Designing a nanobody against ribosomal RNA large subunit methyltransferase H

A surface made of small side chains and exposed backbone poses a chemical problem: it offers few deep pockets, and its peptide groups need partners once water is excluded. The site studied here, on ribosomal RNA large subunit methyltransferase H from Actinomycetota, combined an alanine-rich helix, a short strand and neighboring loops.

Target sequence: MSKKSRPLCDHYVSLLRPYANIDIREIDGAPPSEGVEQAVIREGAAILRRIRPGALVVALDRTGREFHSVEFSLFLAEQKLHGVSDFQFILGGAFGLDARVLAAANLVWSLSLLTFPHQLARVIVLEQLYRAIRIERGEPYHY

Starting nanobody (binder): DVQLVESGGGLVQPGGSLRLSCAASESISSFSNMAWYRQGPGEQRELVAVILPRDKTKYADSVKGRFTISRDNAKNMVYLLMSNLRPEDTAVYYCNRNGQGPWGQGTQVTVSS

Predicted starting complex, target first:
């Protein structure tokens, strides 16, 4: 994990640890010289092989559903009430996710119409998970 | 669990059209993704089209410009309108929510002159 954002990721992973087991996996992409389309196809295949049966798969894409923070918290809580104990969040690179990955997801989630580097998007996802937990438990963090 | 039943397949000549339907046993939200896949003889199952939140759509390159995915949430239906059909489109077509089983029976589309 080569990250200028790594201290922030570690911070939110640490905050999440009392509530969840967090496992972050990175998929090495093909060299940029192989072309964008080939890289997206290879990354998509690698992701599909790592989707766990029974997990709720959330793919990040700008075409996805947007949430207010309270809505996102309620969504996660409802899934847990229906027996979901394993969530997989999938972030793509600058060129987005393969259509096959988007089709395999239970939810396609848009953080914003803006484009973010995937390292920053990871920090945002972790922070939003922590915020959703604080909202669910009625603990001070969210206004 | 959502039950998904595919229908609308059949035998059609090259250049013809068909509309496939997928009936869902539970409400399909406009914020859910739904997809059509197909599996030809001796082939792996492949994605054909996906409909995403706010009805954004994506297609396999082989069907772009010829196929249209849509849905009607009031009727719990997902559709695949296939036009300008080619023999290469011959396959069993499946509707699925996340690309992972269980898969339904599918609906056979055969394009032959």
């Amino acid at each position: 994990m080569s990250k200028k954002s790594r201290p922030l990721c570690d911070h939110y992973v640490s905050l999440l640890r009392p509530y969840a087991n967090i496992d972050i996996r990175e998929i090495d992409g093909a060299p940029p010289s192989e072309g964008v389309e080939q890289a997206v196809i290879r990354e998509g295949a690698a992701i599909l092989r790592r989707i766990r049966p029974g997990a709720l798969v959330v793919a990040l894409d700008r075409t996805g559903r947007e949430f207010h923070s309270v809505e996102f918290s309620l969504f996660l809580a409802e899934q847990k009430l229906h027996g979901v104990s394993d969530f997989q969040f999938i972030l793509g690179g600058a060129f987005g996710l393969d259509a096959r990955v988007l089709a395999a997801a239970n939810l396609v989630w848009s953080l914003s119409l803006l484009t973010f580097p995937h390292q920053l998007a990871r920090v945002i996802v972790l922070e939003q998970l922590y915020r959703a937990i604080r909202i669910e438990r009625g603990e001070p963090y969210h206004y | 669990d959502v039950q998904l039943v595919e229908s609308g397949g059949g035998l059609v000549q090259p250049g013809g059209s068909l509309r496939l339907s997928c009936a869902a046993s539970e409400s399909i939200s406009s914020f859910s993704n739904m997809a059509w896949y197909r599996q030809g003889p001796g082939e792996q199952r492949e994605l054909v089209a996906v409909i995403l939140p706010r009805d954004k759509t994506k297609y396999a390159d082989s069907v772009k410009g010829r196929f249209t995915i849509s849905r009607d949430n009031a009727k719990n239906m997902v559709y695949l309108l296939m036009s300008n059909l080619r023999p290469e489109d011959t396959a069993v077509y499946y509707c699925n929510r996340n690309g992972q089983g269980p898969w339904g029976q599918g609906t056979q589309v055969t394009v032959s002159s």

Residues are numbered sequentially along each chain, not by an antibody scheme. All structures and outcomes were computed by prediction, and none was measured in an assay.

Initially, the binder's Leu47, Val50, Leu52 and Lys58 lay against the target helix spanning Ala99 to Ala104. Its Phe31, Pro53, Arg54 and Lys56 met the target loop from Thr63 to Arg65. Each variant was compared with the parent sequence, the best design at that point.

1. After Ser32→Glu, the nanobody was predicted to bind as before. Neither side chain at this CDR1 position made steady contact with the target, which probably explained why the added charge was tolerated. The parent sequence was retained.

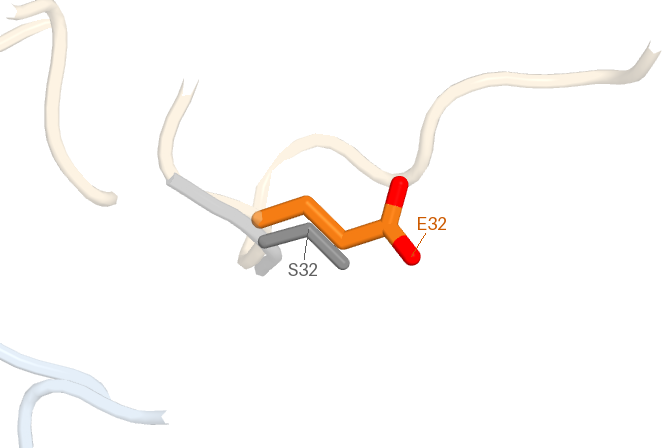
Ser32→Glu, with the old side chain gray and the new one orange; target residues, blue in these close-ups, are too distant to appear here. The close-ups each come from a single predicted structure, whose polar contacts are dashed; a bond that most other predictions lack is treated as absent in the text.

2. The Val50→Leu + Pro53→Ala variant was expected to bind less tightly than the parent sequence and was dropped. In CDR2, Val50 had touched target Ala103, and Pro53 target Gly64 and Arg65. The variant could not be placed reliably, so crowding by leucine and loosening of the loop by alanine both remained possible causes.

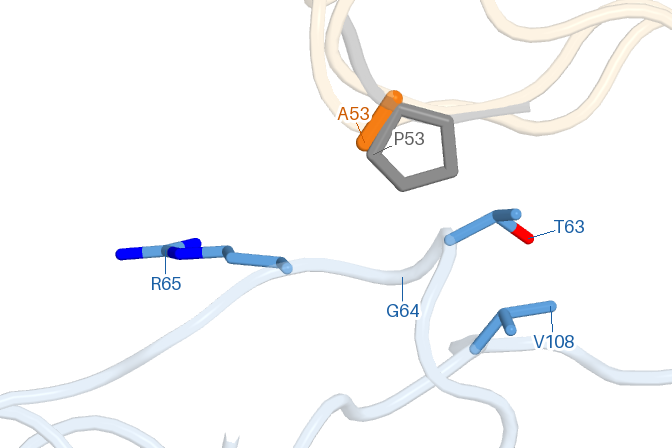
Pro53→Ala beside target Thr63, Gly64, Arg65 and Val108.

3. Leu52→Arg + Arg54→Ser gave far weaker predicted binding and was discarded. Leu52 had rested on target Leu102, while Arg54 had hydrogen-bonded to the backbone of target Gly64. No dependable model of the complex emerged. Putting a charge against leucine may have been costly, but the two CDR2 replacements could not be separated.

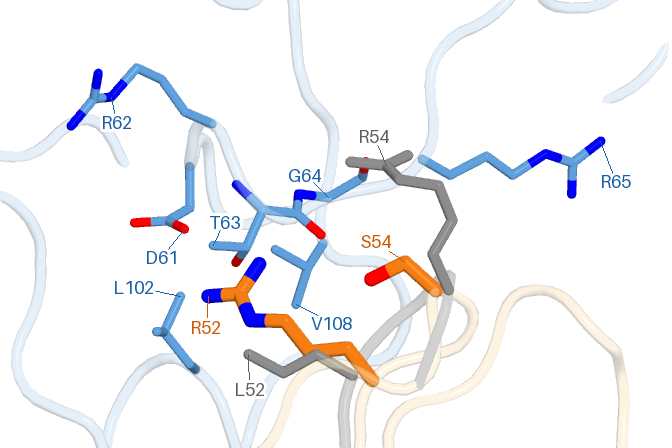
Leu52→Arg + Arg54→Ser, laid onto the earlier design's pose near target Thr63, Gly64 and Leu102.

4. With Lys58→Arg, the modelled interface was about as favorable as before. Lysine had lain against target Ala99 and Leu102; arginine kept the first contact and traded the second for a hydrogen bond to the backbone of target Leu97. The exchange was apparently even, and Lys58 stayed.

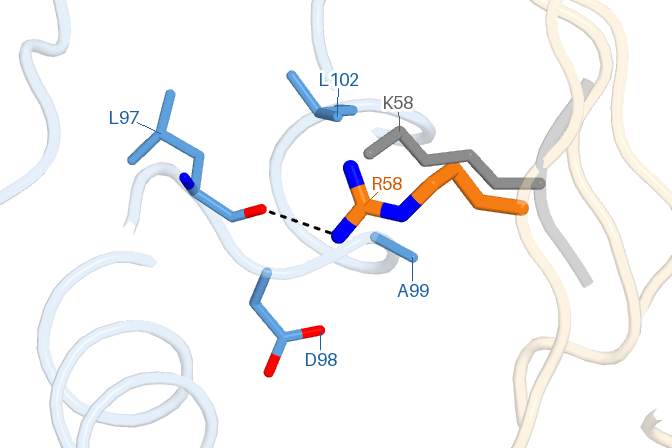
Lys58→Arg near target Leu97, Ala99 and Leu102.

5. For Leu52→Glu, the prediction was a large reduction in binding. Leucine had supplied a nonpolar partner for target Leu102, whereas the glutamate variant found no convincing pose and was rejected. Together with variant 3, this suggested that a charge of either sign was poorly suited here.

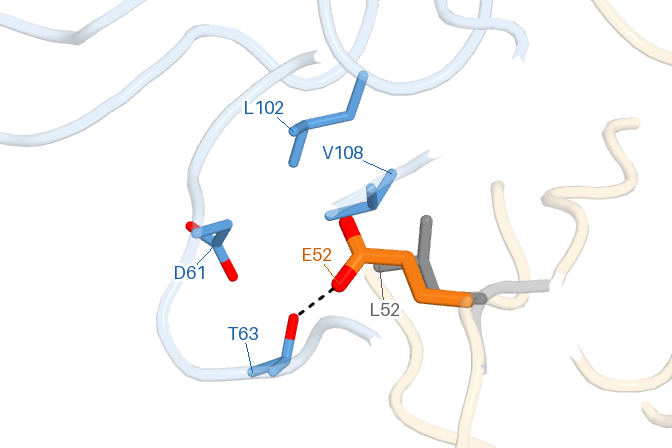
Leu52→Glu near target Asp61, Thr63, Leu102 and Val108.

6. After Phe31→Leu + Arg54→Asp, the nanobody was predicted to bind far more loosely. Phe31 had packed against target Arg65, and Arg54 had bonded to the target backbone, a donor role that aspartate cannot fill. With two replacements and an uncertain pose, the cause was unresolved. Neither was kept.

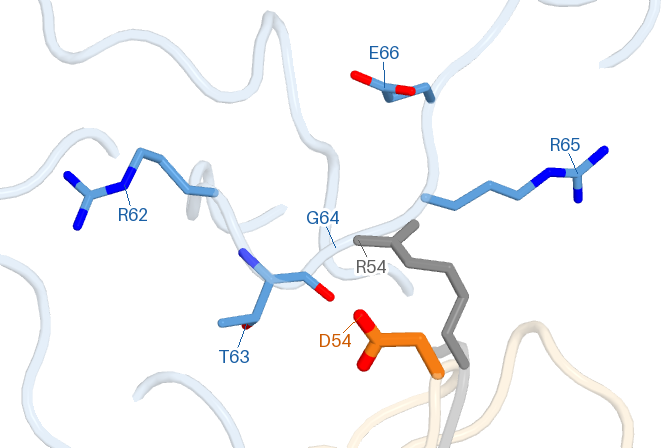
Arg54→Asp beside the target loop from Arg62 to Glu66.

7. The Asn33→Pro variant was expected to bind far more tightly and became the parent sequence. Asparagine had hydrogen-bonded to the backbone of target Leu102, Ala103 and Ala105; proline instead nestled against target Leu102, Ala105 and Val108. Nearby, binder Phe31 gained contact with target Gly64 and a backbone-to-backbone hydrogen bond with target Val108, and binder Ser32 bonded to the backbone of target Asn106. Binder Arg54 lost its bond to target Gly64. The rigid, nonpolar ring probably both fitted this patch and held CDR1 in position along the target strand.

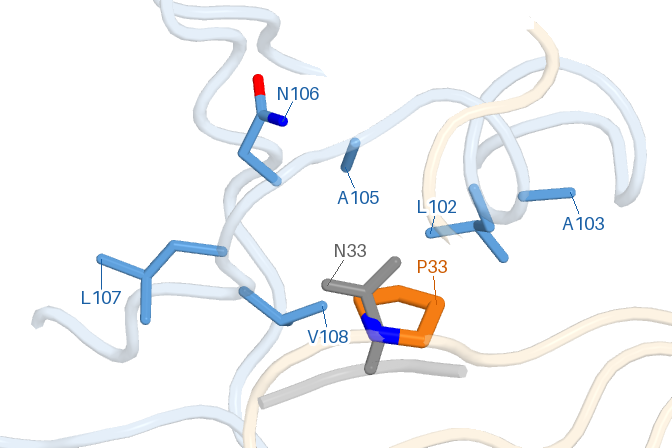
Asn33→Pro among target Leu102, Ala105, Asn106 and Val108.

8. Pro53→Gly + Arg54→Thr weakened predicted binding and was set aside. Pro53 had touched target Gly64 and Val108, but glycine made no lasting contact. Threonine preserved a bond that Arg54 now made to the backbone of target Thr63. Although binder Leu52 gained contacts, Phe31 lost its hold on target Gly64 and Val108, and Pro33 left target Leu102. Changes in CDR2 thus seemed to unsettle CDR1.

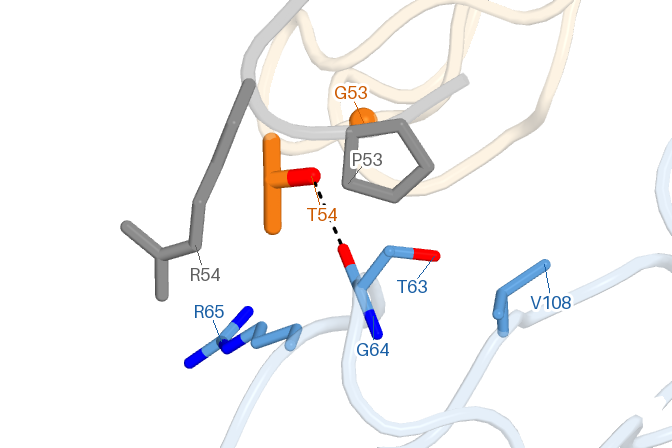
Pro53→Gly + Arg54→Thr near target Thr63, Gly64, Arg65 and Val108.

9. With Asn98→Ala + Gly99→Asn, the modelled interface improved, and both replacements entered the parent sequence. The original CDR3 residues had only grazed the target. Ala98 now formed a backbone-to-backbone hydrogen bond with target Ala103 and touched target Asn106, while Asn99 rested on target Ala104. The pair probably seated CDR3 more closely at the end of the helix, though neither could be credited alone.

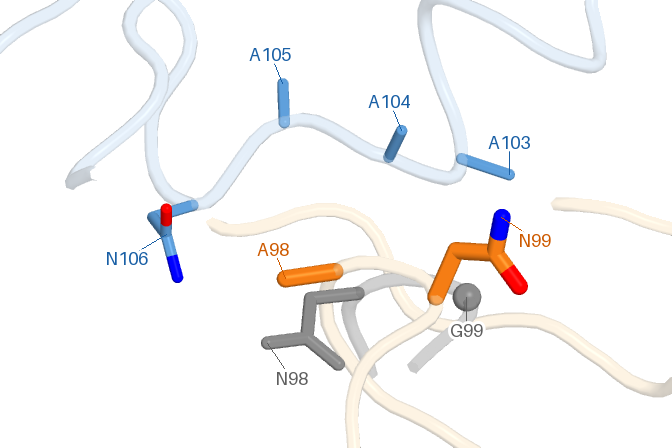
Asn98→Ala + Gly99→Asn beside target Ala103, Ala104 and Asn106.

10. For Phe31→Tyr + Arg54→Thr, the prediction was reduced binding, and the pair was not adopted. Tyrosine gave up target Gly64 but reached target Phe67 and Leu107 and hydrogen-bonded to target Glu71. Threonine bonded to target Thr63, which Arg54 by then only brushed. Binder Pro33, however, again lost target Leu102, suggesting that the new contacts came at the expense of a better fit.

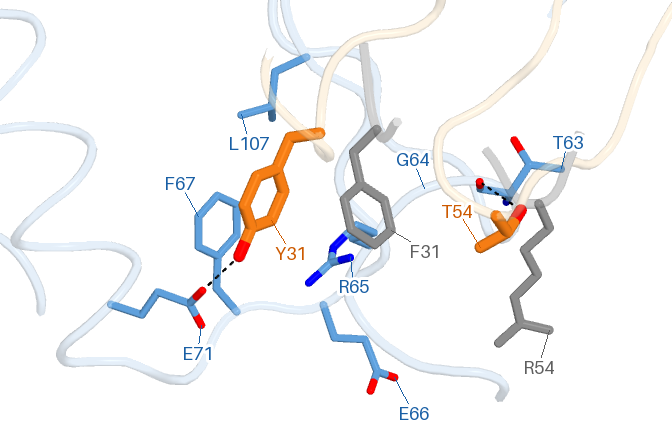
Phe31→Tyr + Arg54→Thr near target Thr63, Arg65, Phe67, Glu71 and Leu107.

11. After Ser32→Glu + Arg54→Thr, the nanobody was predicted to bind far more loosely, so the parent sequence stood. Ser32 had bonded to the backbone of target Asn106, while Arg54 had scarcely reached target Thr63. The variant had no reliable pose from which to apportion the loss.

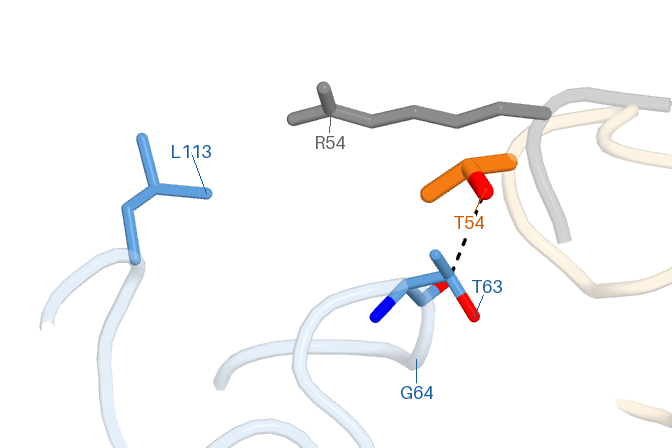
Arg54→Thr near target Thr63, Gly64 and Leu113.

12. The Phe31→Tyr variant was expected to bind about as well as the parent sequence, which was kept. Either aromatic residue touched target Gly64 and Arg65 and made the backbone bond to target Val108. The loss in variant 10 therefore probably arose from Thr54, alone or together with tyrosine.

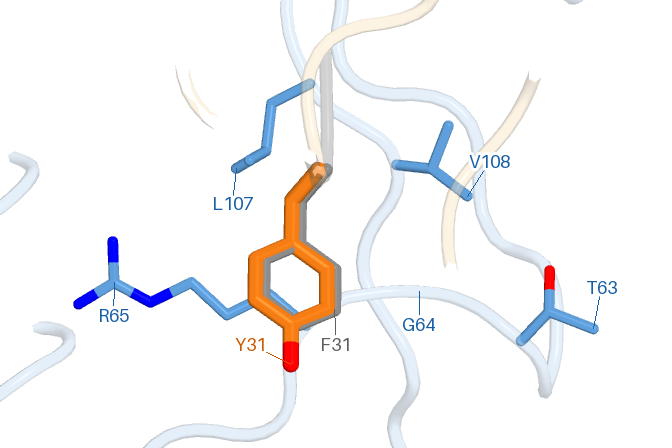
Phe31→Tyr near target Gly64, Arg65, Leu107 and Val108.

13. Pro53→Val gave far weaker predicted binding and was discarded. Valine still touched target Gly64 but no longer target Val108. Binder Phe31 lost target Gly64 and its backbone bond to target Val108, and binder Pro33 lost target Ala105. Nonpolar character was apparently insufficient; proline's ring and restricted backbone seemed to support both loops.

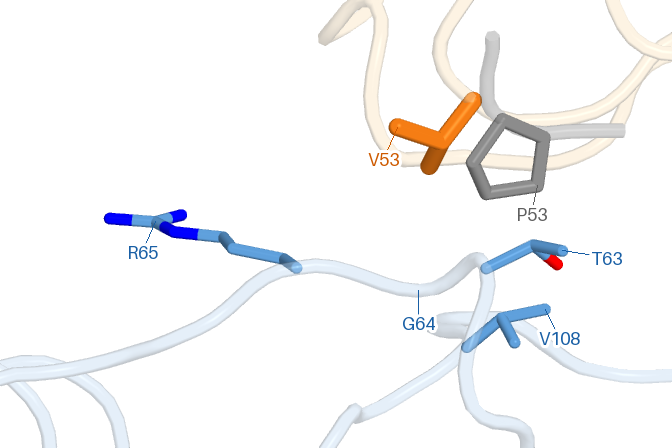
Pro53→Val near target Gly64, Arg65 and Val108.

14. With Ser32→Gln + Gln100→Ala, the modelled interface was about equal to that of the parent sequence, and neither replacement was carried forward. Gln32 rested on target Asn106 in place of serine's hydrogen bond, while Ala100 shed only marginal contacts with target Arg52, Gly54 and Ala55. Binder Val50 gained target Ala99, and binder Ala98 lost target Asn106. These small shifts may have cancelled.

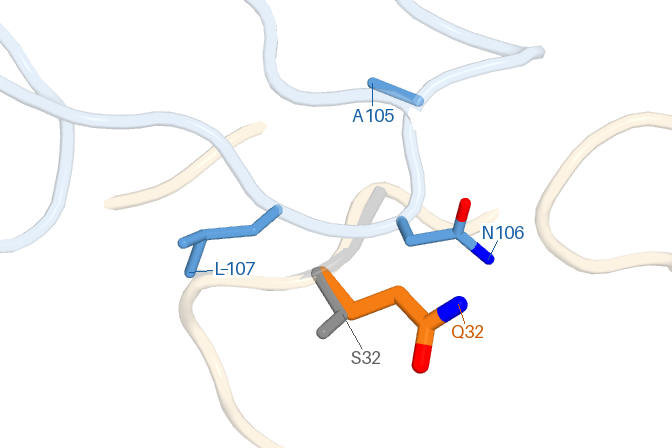
Ser32→Gln beside target Ala105, Asn106 and Leu107.

15. For Ser32→Glu, the prediction this time was reduced binding, and serine stayed. Glutamate lost the backbone bond to target Asn106 and hardly touched that residue. Harmless in variant 1, it now occupied an interface position. Since neutral glutamine had been tolerated in variant 14, the charge was a plausible cause. The larger loss in variant 11 suggested an additional cost from Thr54.

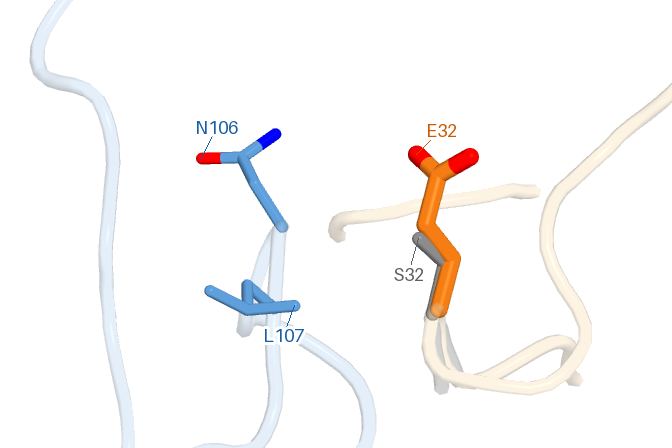
Ser32→Glu near target Asn106 and Leu107.

16. After Lys58→Arg + Ala98→Asn, the nanobody was predicted to bind more loosely, and the pair was rejected. Arginine again exchanged target Leu102 for a backbone bond to target Leu97, and Asn98 kept both of alanine's contacts, so the contacts did not explain the decline. Suspicion fell on Asn98 because Arg58 had been neutral, although in an earlier parent sequence.

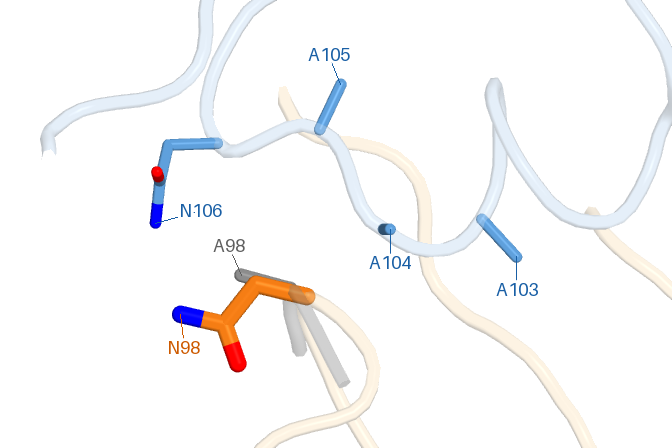
Ala98→Asn beside target Ala103, Ala104 and Asn106.

The best design was variant 9, carrying Asn33→Pro + Asn98→Ala + Gly99→Asn. Its interface was modelled with confidence, and its predicted binding far exceeded that of the starting nanobody.

Final sequence: DVQLVESGGGLVQPGGSLRLSCAASESISSFSPMAWYRQGPGEQRELVAVILPRDKTKYADSVKGRFTISRDNAKNMVYLLMSNLRPEDTAVYYCNRANQGPWGQGTQVTVSS

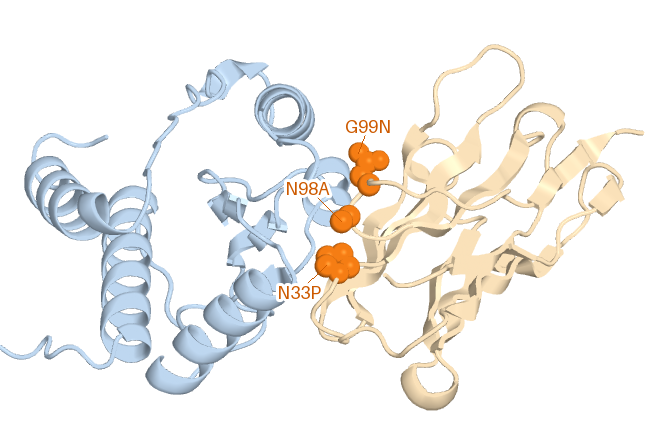
The final complex, with the target pale blue, the binder pale orange and side chains that differ from the start shown as orange spheres.

For this target, the predictions favored compact, nonpolar packing around Leu102 and Val108, supported by hydrogen bonds to exposed backbone. On the binder, that meant proline at positions 33 and 53, leucine at 52, an aromatic ring at 31, and an uncharged residue such as serine at 32. In CDR3, Ala98 paired with Asn99 was preferred. Leu47 and Val50 covered the target helix, and position 58 accepted lysine or, in the starting design, arginine.

The predictions disfavored charge at binder position 52, glutamate at 32 once it met the target, and replacement of Pro53. Every variant that replaced Arg54 also fared worse, although that position was never changed alone. Above all, added contacts brought no predicted benefit when CDR1 lost its close fit against target Leu102 and Val108.